Mutations in a nanobody against the bacterial chaperone NapD

Target, NapD: MPISGLVITFASQVEEHSAAIESLHEVPEIEIGNASGSKLAIVVDSADKRRDQQIWNMVRELPGVIDLAVAMVAFDEDNETAERESIRNLE

Starting nanobody, numbered sequentially along its chain: QVQLQESGGGLVQPGGSLRLSCAASGFTFGPLVMYWVRQAPGEGREWVSVISVKAGTTYYADSVKGRFTIARDNVKNTLYLLMDSLKSDDTAVYYCAALTVSEEDFQFREHWGQGTQVTVSS

A model of the two together, with the target as the first chain:
């Protein structure tokens, strides 16, 4: 199931990371949501789990990103994996 | 507080149609994603359909593709599931759900309605 929610944590206020935000806008699978302080919510809707991992890794490596939390919203053959990821905060 | 309330379930004959509604209220940040999940007697929960709120992108489980339509009315904050060509296998409790981030600490929260029963029987 190809929809996940991500919360990105930046080192400082989201508004100070325009290069990273611009990079997010260039990814067609990404929908940018609300921001509050240093945190930005996005939705990733991709074709498959391999592409999800590529996007998550790219986001994790953006300049100024210090943490990424992932929640998968749809139940598929990986429901157990999605539940674990939504319970755990990524460092 | 966030509330999701489903309605529109009922008893219908095979081949019939139903429209489920989910009234949503109480969000501080609007939901990121809204979706329908169903649970048949003695079975686990099965996702049915998902919509991304901002972009309006929709997805369907293979078992309902071509028969069900998810839609959202942003003005009324209401999620719909239009169900056509219903089969006995569609008998289940249907739940509306939403994924949000909390205002306090910007952490994921899942919100669920109470469920509405759909029974497809002759």
């Amino acid at each position: 199931m190809p929809i996940s929610g991500l919360v990105i944590t930046f080192a400082s206020q989201v508004e100070e990371h325009s290069a990273a935000i611009e990079s997010l806008h260039e990814v067609p699978e990404i929908e940018i949501g609300n921001a509050s302080g240093s945190k930005l919510a996005i939705v990733v809707d991709s074709a498959d789990k391999r592409r999800d991992q590529q996007i998550w890794n790219m986001v994790r490596e953006l300049p100024g990103v210090i943490d990424l939390a992932v929640a998968m919203v749809a139940f598929d053959e990986d429901n157990e994996t999605a539940e674990r990821e939504s319970i755990r905060n990524l460092e | 507080q966030v509330q999701l309330q489903e309605s529109g379930g009922g008893l219908v004959q095979p081949g019939g149609s139903l429209r489920l509604s989910c009234a949503a209220s109480g969000f501080t940040f609007g939901p990121l994603v809204m979706y329908w999940v169903r649970q048949a007697p003695g079975e686990g929960r099965e996702w049915v359909s998902v919509i991304s709120v901002k972009a309006g992108t929709t997805y369907y489980a293979d078992s309902v593709k071509g028969r069900f339509t998810i839609a959202r009315d942003n003005v009324k904050n209401t999620l719909y599931l239009l169900m056509d060509s219903l089969k006995s296998d569609d008998t289940a409790v249907y739940y509306c759900a939403a994924l949000t981030v909390s205002e306090e600490d910007f952490q994921f929260r899942e919100h669920w309605g109470q469920g509405t029963q759909v029974t497809v029987s002759s």

All structures and binding outcomes here are in silico predictions, not measurements.

1. Our model suggests that L32I with V33L hinders recognition of the target. In the starting binder's CDR1, Leu32 rests against NapD Ala41 and Val43, and Val33 against NapD Ile3, Val43 and Val73. The variant cannot be placed reliably on the target. Both mutations keep hydrophobic character, so side-chain shape may be the problem. The starting design remains the current lead.

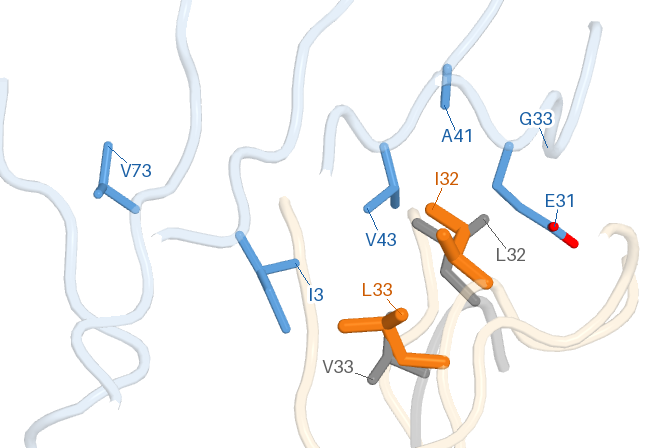
V33L and L32I near NapD Ile3, Ala41, Val43 and Val73, with old side chains gray, new ones orange and target residues blue. In every panel, a dashed line is a polar contact in that particular model; the description keeps to bonds found in a majority of the models.

2. Following L32E, L99F and F106A, the complex shows impaired predicted binding, and its arrangement is uncertain. Alanine removes the CDR3 Phe106 ring that covers NapD Val7, Asn34 to Ser36 and Lys39 to Ala41. The binder also puts a charge where Leu32 meets nonpolar residues and enlarges Leu99 beside NapD Val73. Any of these could contribute.

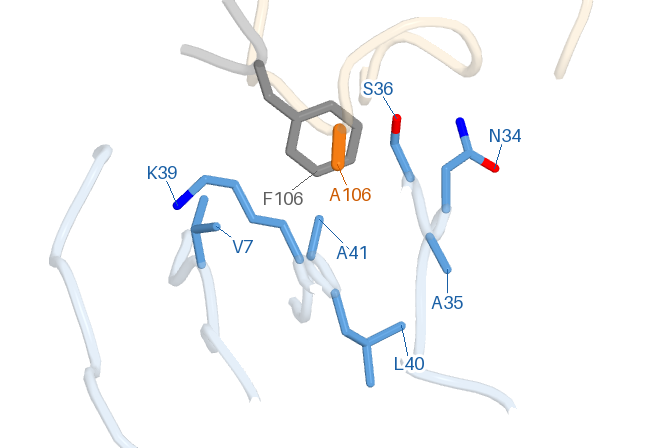
F106A beside NapD Val7, Asn34 to Ser36 and Lys39 to Ala41.

3. The predicted outcome of L32V, Y59H, L99N and F108M is a greatly destabilized complex. In the current lead, Tyr59 lies against NapD Met1, Ile3 and Asp45, while Phe108 spans NapD Gly5 to Val7 and Ala69 to Ala71. No dependable structure emerges for the variant, whose smaller or more polar side chains probably bury less hydrophobic surface.

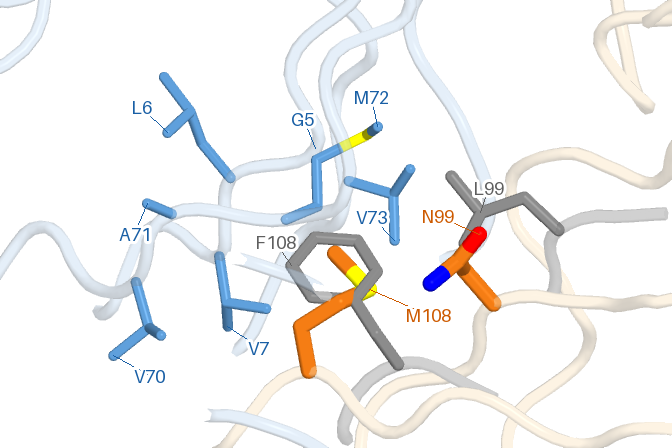
F108M and L99N near NapD Gly5 to Val7 and Val70 to Val73.

4. The V33L, F106Y variant, set against the current lead, is predicted to be a weaker binder. Its contacts cannot be assigned. Tyrosine adds a hydroxyl to the binder ring beside NapD Val7 and Leu40, where it may lack room or a partner. However, V33L also appears in design 1 and could account for the loss itself.

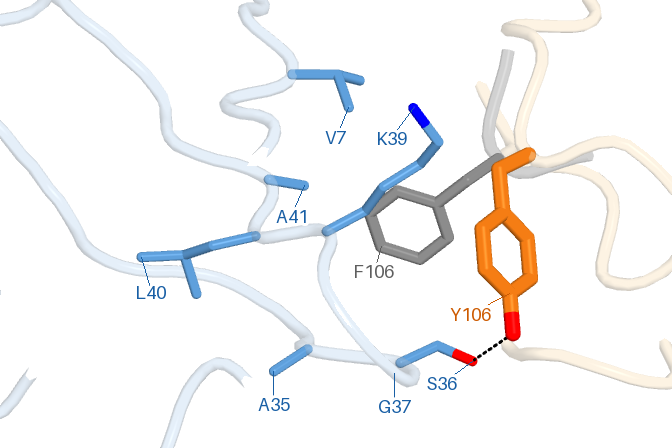
F106Y beside NapD Val7, Ala35, Ser36, Leu40 and Ala41.

5. In silico, the L32Y, F108W variant's affinity improves over the current lead. Binder Tyr32 keeps leucine's contacts with NapD Ala41 and Val43, reaches Gly33 and hydrogen bonds to Asn34. Binder Trp108 still covers NapD Gly5 to Val7 and Ala71, adding a hydrogen bond to the Gly5 backbone. As the binder shifts, its Gly30 backbone also bonds to NapD Asn34. Rings that combine packing with a polar group plausibly suit these sites, and both mutations carry forward.

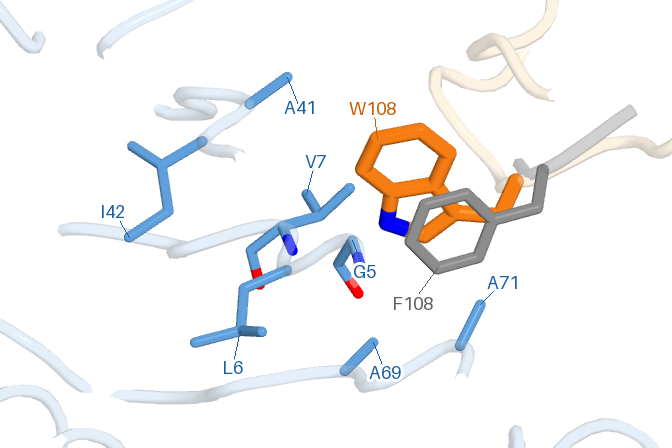
F108W beside NapD Gly5, Leu6, Val7 and Ala71.

6. If you make Y32H, A55R and E110R in this binder, predicted binding goes up. Binder Arg55 trades alanine's contacts with NapD Glu31 for a salt bridge to Asp45 and a hydrogen bond to the Pro28 backbone. Binder Arg110 removes a like-charge pairing with NapD Glu83 and bonds to the Met72 backbone. The binder's His32 makes no lasting contact, so better charge matching may outweigh the loss of tyrosine. This design becomes the current lead.

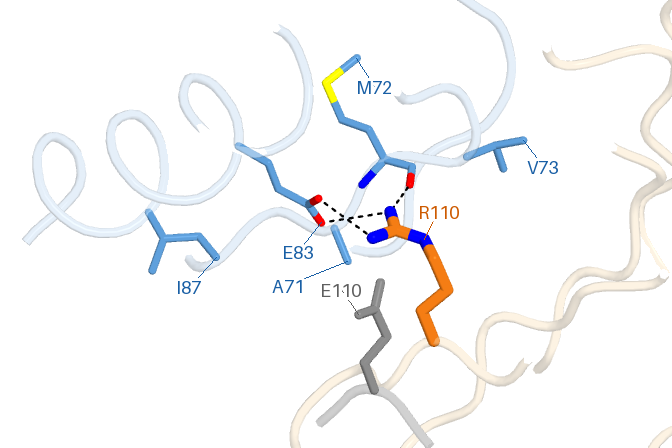
E110R near NapD Met72, Glu83 and Ile87.

7. Our model suggests that Y35A, S52R, Y59N and W108F together severely hinder recognition. Binder Arg52 gains a salt bridge to NapD Asp45, but Asn59 touches only NapD Met1, whereas tyrosine covers Pro2, Ile3 and Asp45 to Ala47. Binder Phe108 loses tryptophan's hydrogen bond, which in the current lead goes to the NapD Leu6 backbone. Shrinking three aromatic side chains probably costs more than the salt bridge returns.

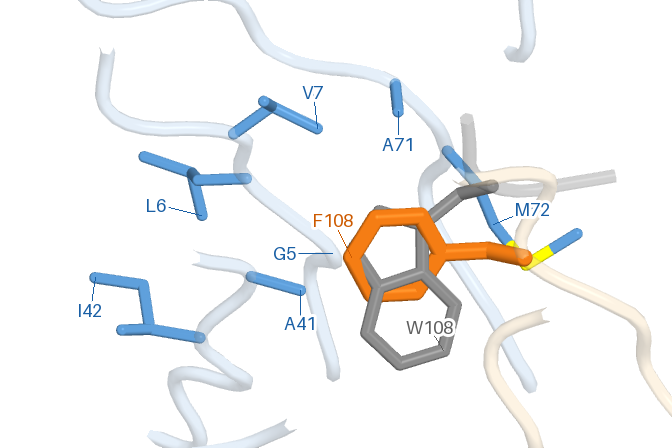
W108F beside NapD Gly5, Leu6, Ala71 and Met72.

8. Following P31M, R55I, F106L and W108L, the complex shows severely impaired predicted binding and has no well-defined geometry. Isoleucine cannot reproduce binder Arg55's salt bridge, and methionine replaces the rigid Pro31 that sits against NapD Gly33, Ala41 and Val43. The two CDR3 leucines remain hydrophobic but probably cover the target's strands less well than broad, flat rings.

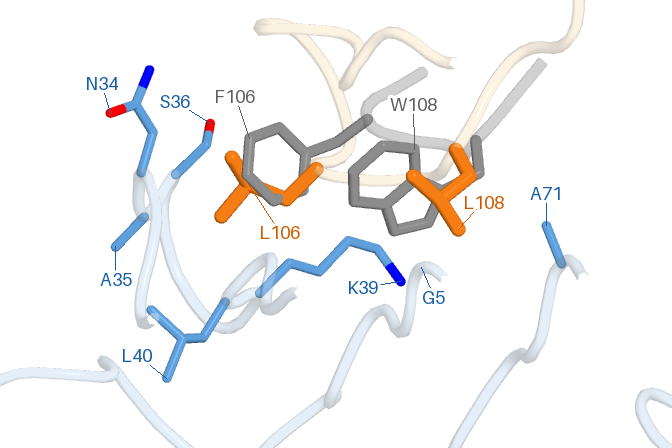
F106L and W108L, overlaid on the earlier design's pose, near NapD Gly5, Asn34, Leu40 and Ala71.

9. The computed outcome of Y59H, V101D and R110K is a much less stable complex. The variant has no trustworthy placement, so the cause is uncertain. Histidine offers less surface than binder Tyr59, aspartate brings a charge toward nonpolar NapD Ala41, and lysine may not preserve binder Arg110's bond to the NapD Met72 backbone.

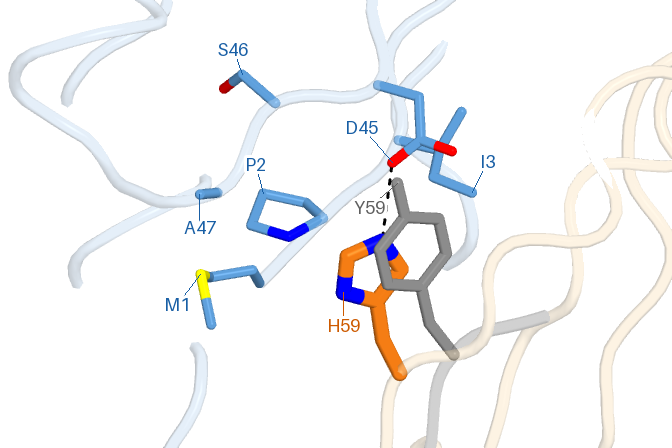
Y59H beside NapD Met1 to Ile3 and Asp45 to Ala47.

10. The R55S, R110E variant, set against the current lead, is a far weaker binder in the model. Binder Ser55 only grazes NapD Glu31, giving up the links to Asp45 and Pro28. Binder Glu110 touches NapD Ile87 instead of bonding to Met72. Losing two positive charges probably suits this acidic surface poorly, though the two effects cannot be separated.

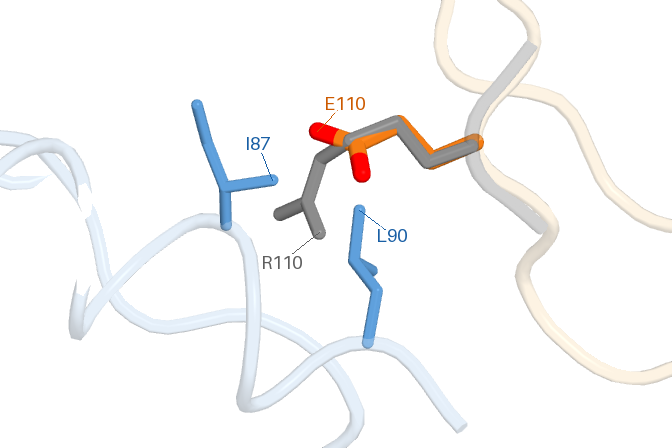
R110E near NapD Ile87 and Leu90, with the old binder overlaid on the new pose.

11. In silico, the G30P, S52R, R55A, T57R variant's affinity declines sharply relative to the current lead. Binder Arg52 forms salt bridges with NapD Glu31 and Asp45, and binder Arg57 also pairs with that aspartate, while the Arg55 bonds disappear. The contacts do not readily explain so large a drop. Proline may strain CDR1, or the new arginines may crowd each other.

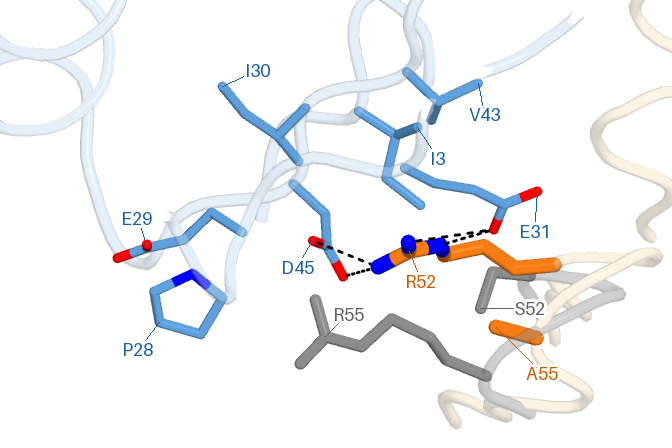
S52R and R55A near NapD Pro28, Glu31 and Asp45.

12. If you make F29Y, G30K and Y59K, expected binding goes down steeply. Binder Tyr29 leans on NapD Asn34, which binder Lys30 hardly reaches. Binder Lys59 forms a salt bridge with NapD Asp45 and touches Met1, but gives up tyrosine's contacts with Pro2, Ile3, Ser46 and Ala47. A complementary charge here seems a poor substitute for the ring.

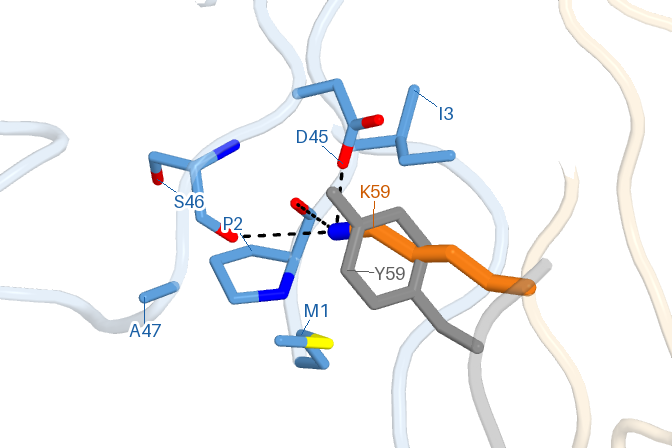
Y59K beside NapD Met1 to Ile3 and Asp45 to Ala47.

13. Our model suggests that R55S, T57R, W108F and R110E together hinder recognition. The binder loses hydrogen bonds to the backbone of NapD Pro28, Leu6 and Met72. In exchange, its Ser55 bonds to NapD Glu31 and its Arg57 forms a salt bridge with NapD Asp45. That compensation may be why the decline is milder than in design 10.

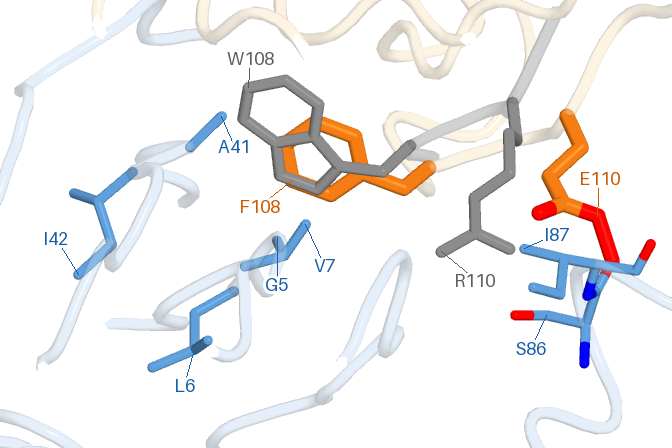
W108F and R110E near NapD Gly5 to Val7, Ala41 and Ile87.

14. Following S52R, K54R, R55A and T100S, the complex shows essentially unchanged predicted binding. Binder Arg52 bridges NapD Glu31 and Asp45, binder Arg54 adds a bond to the NapD Ile32 backbone, and position 100 makes no steady contact either way. These gains appear to offset the removal of binder Arg55, suggesting that CDR2 can supply its charge from another position. The current lead stays.

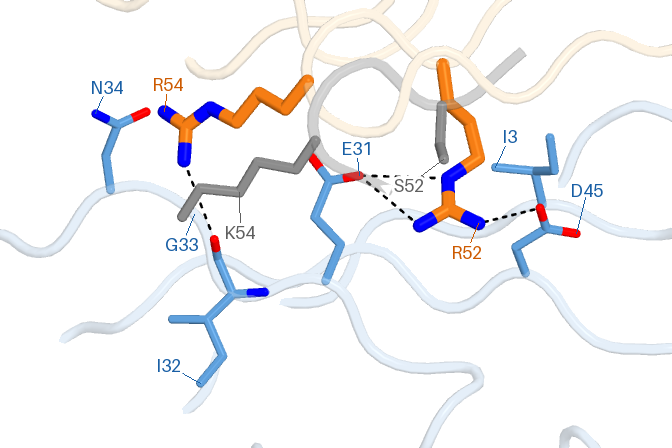
S52R and K54R near NapD Glu31, Ile32 and Asp45.

15. The predicted outcome of V50M, S52K and L99Y is a strongly destabilized complex. Binder Lys52 pairs with NapD Glu31 and Asp45, and binder Tyr99 bonds to the NapD Met72 backbone, so the new polar contacts do not explain the result. Binder Met50 trades NapD Pro2 and Val73 for Phe75, and extra bulk at positions 50 and 99 may disturb the fit.

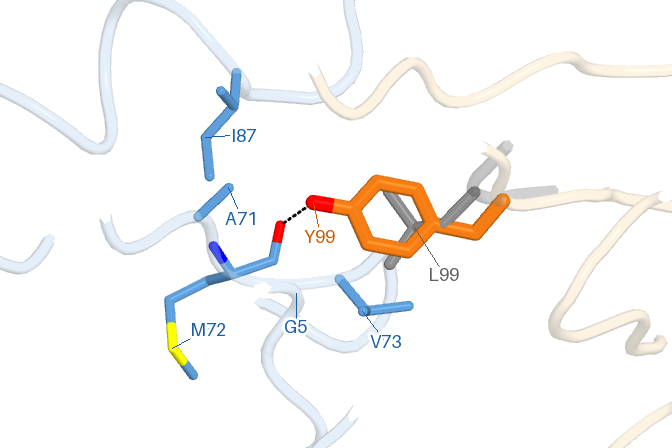
L99Y beside NapD Ala71, Met72 and Val73.

16. The H32Y, V33I, S52R, R110E variant, set against the current lead, is predicted to be a stronger binder. Unlike histidine, binder Tyr32 rests on NapD Gly33 and Val43 and hydrogen bonds to both the side chain and backbone of Asn34. Binder Arg52 bridges NapD Glu31 and Asp45, where serine scarcely reaches the target, and this time the binder keeps Arg55. These gains probably outweigh the light contact of binder Ile33 and the lost bond from position 110. All four mutations carry forward.

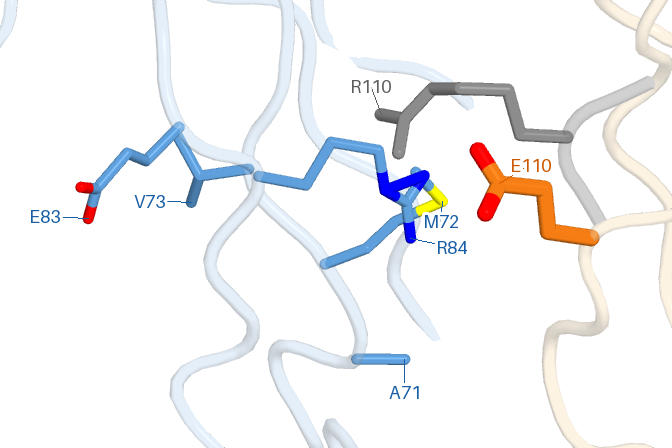
R110E near NapD Met72, Glu83 and Arg84.

17. In silico, the Y32F, R55S, Q107E, W108F variant's affinity falls far below the current lead's. Both phenylalanines still contact the target, but their rings cannot form the hydrogen bonds to NapD Asn34 and Leu6. Binder Ser55 loses arginine's bonds to the backbone of NapD Pro28 and Ile30, while position 107 stays out of steady contact. The combined loss of hydrogen bonds is the likely cause.

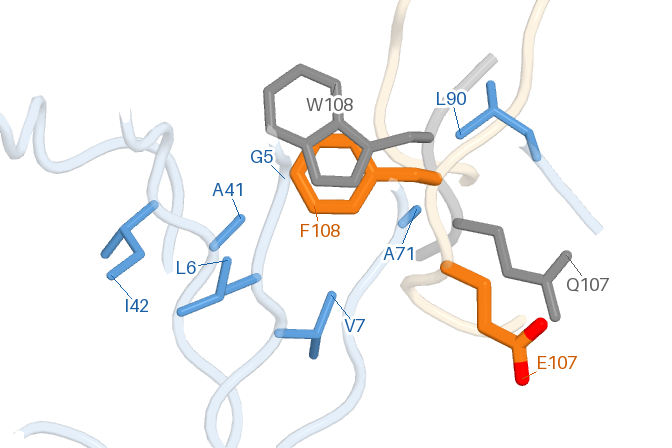
W108F and Q107E near NapD Gly5 to Val7, Ala71 and Leu90.

18. If you make Y32F, Y35S, R52H and L99I, modelled binding goes down. Binder Phe32 again lacks the bonds to NapD Asn34, and binder His52 offers a hydrogen bond to NapD Asp45 in place of arginine's salt bridges. Binder Ser35 only brushes NapD Phe75, and position 99 moves from NapD Met72 to Val73. Weaker polar anchoring plausibly contributes.

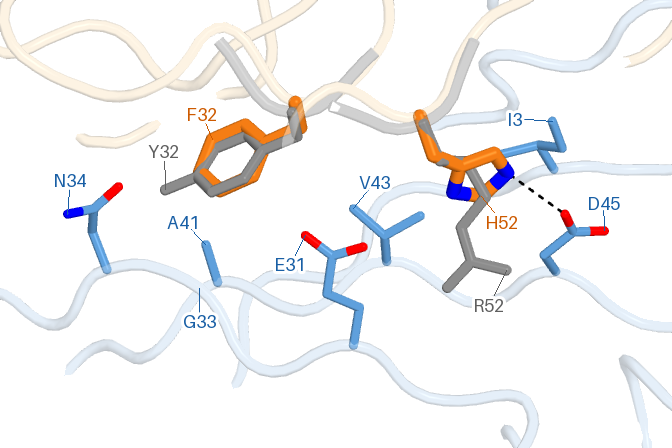
Y32F and R52H near NapD Glu31, Asn34, Val43 and Asp45.

19. Our model suggests that F29L, Y32H and Y35L together greatly hinder recognition. The binder's new leucines still meet NapD Asn34 and Phe75. Binder His32 keeps a bond to the NapD Asn34 side chain but loses its backbone and the Val43 contact, and binder Gly30 also loses its hydrogen bond. Smaller side chains may fill this surface less completely even when they keep their partners.

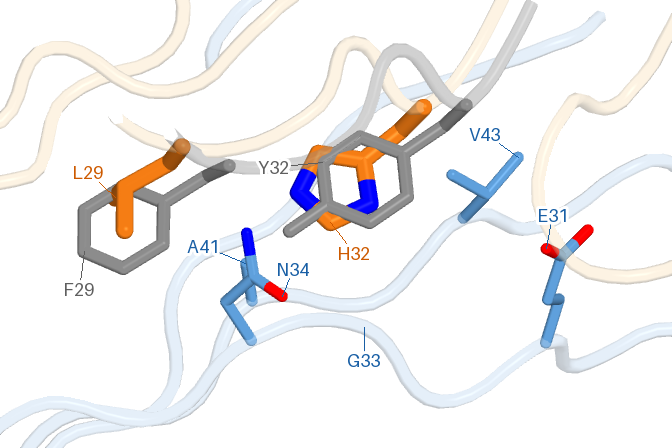
Y32H and F29L near NapD Gly33, Asn34 and Val43.

Design 16 is the best overall. It differs from the start by L32Y, V33I, S52R, A55R and F108W, has a confidently modelled interface and is predicted to bind far better.

Its sequence: QVQLQESGGGLVQPGGSLRLSCAASGFTFGPYIMYWVRQAPGEGREWVSVIRVKRGTTYYADSVKGRFTIARDNVKNTLYLLMDSLKSDDTAVYYCAALTVSEEDFQWREHWGQGTQVTVSS

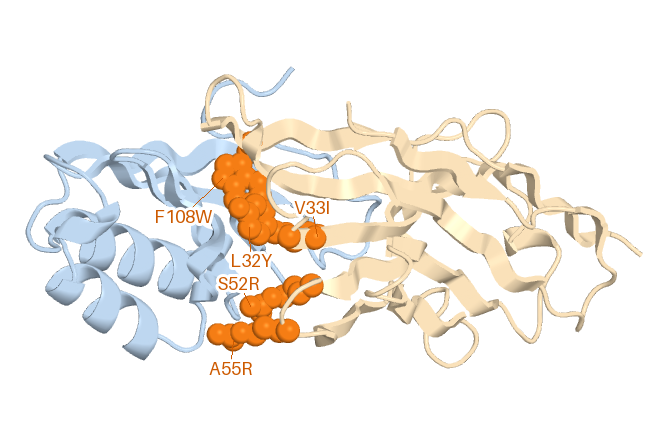
The whole final complex, with NapD pale blue, the binder pale orange and side chains that differ from the start as orange spheres.

Against NapD, the predictions favor aromatic side chains that both cover the strands and form hydrogen bonds: binder Tyr32 at NapD Gly33, Asn34 and Val43, and binder Trp108 at NapD Gly5, Ala71 and the Leu6 backbone. They also favor keeping binder Phe106 over NapD Val7 and Lys39 to Ala41, and binder Tyr59 between the target's N terminus and Asp45. The binder's Tyr35, Trp47 and Val50 add hydrophobic contact around NapD Phe75.

The acidic NapD pair Glu31 and Asp45 appears best served by binder Arg52, with Arg55 bonding to the nearby target backbone. Placement seems to matter more than total charge, since several designs gain salt bridges yet fare worse, and binder position 110 need not be positive.

The predictions disfavor designs that shrink the interface rings, strip their hydrogen-bonding groups, add bulk at binder positions 50 and 99, or put acids beside NapD Ala41. Every design changes several residues at once, so these preferences are inferred from combinations.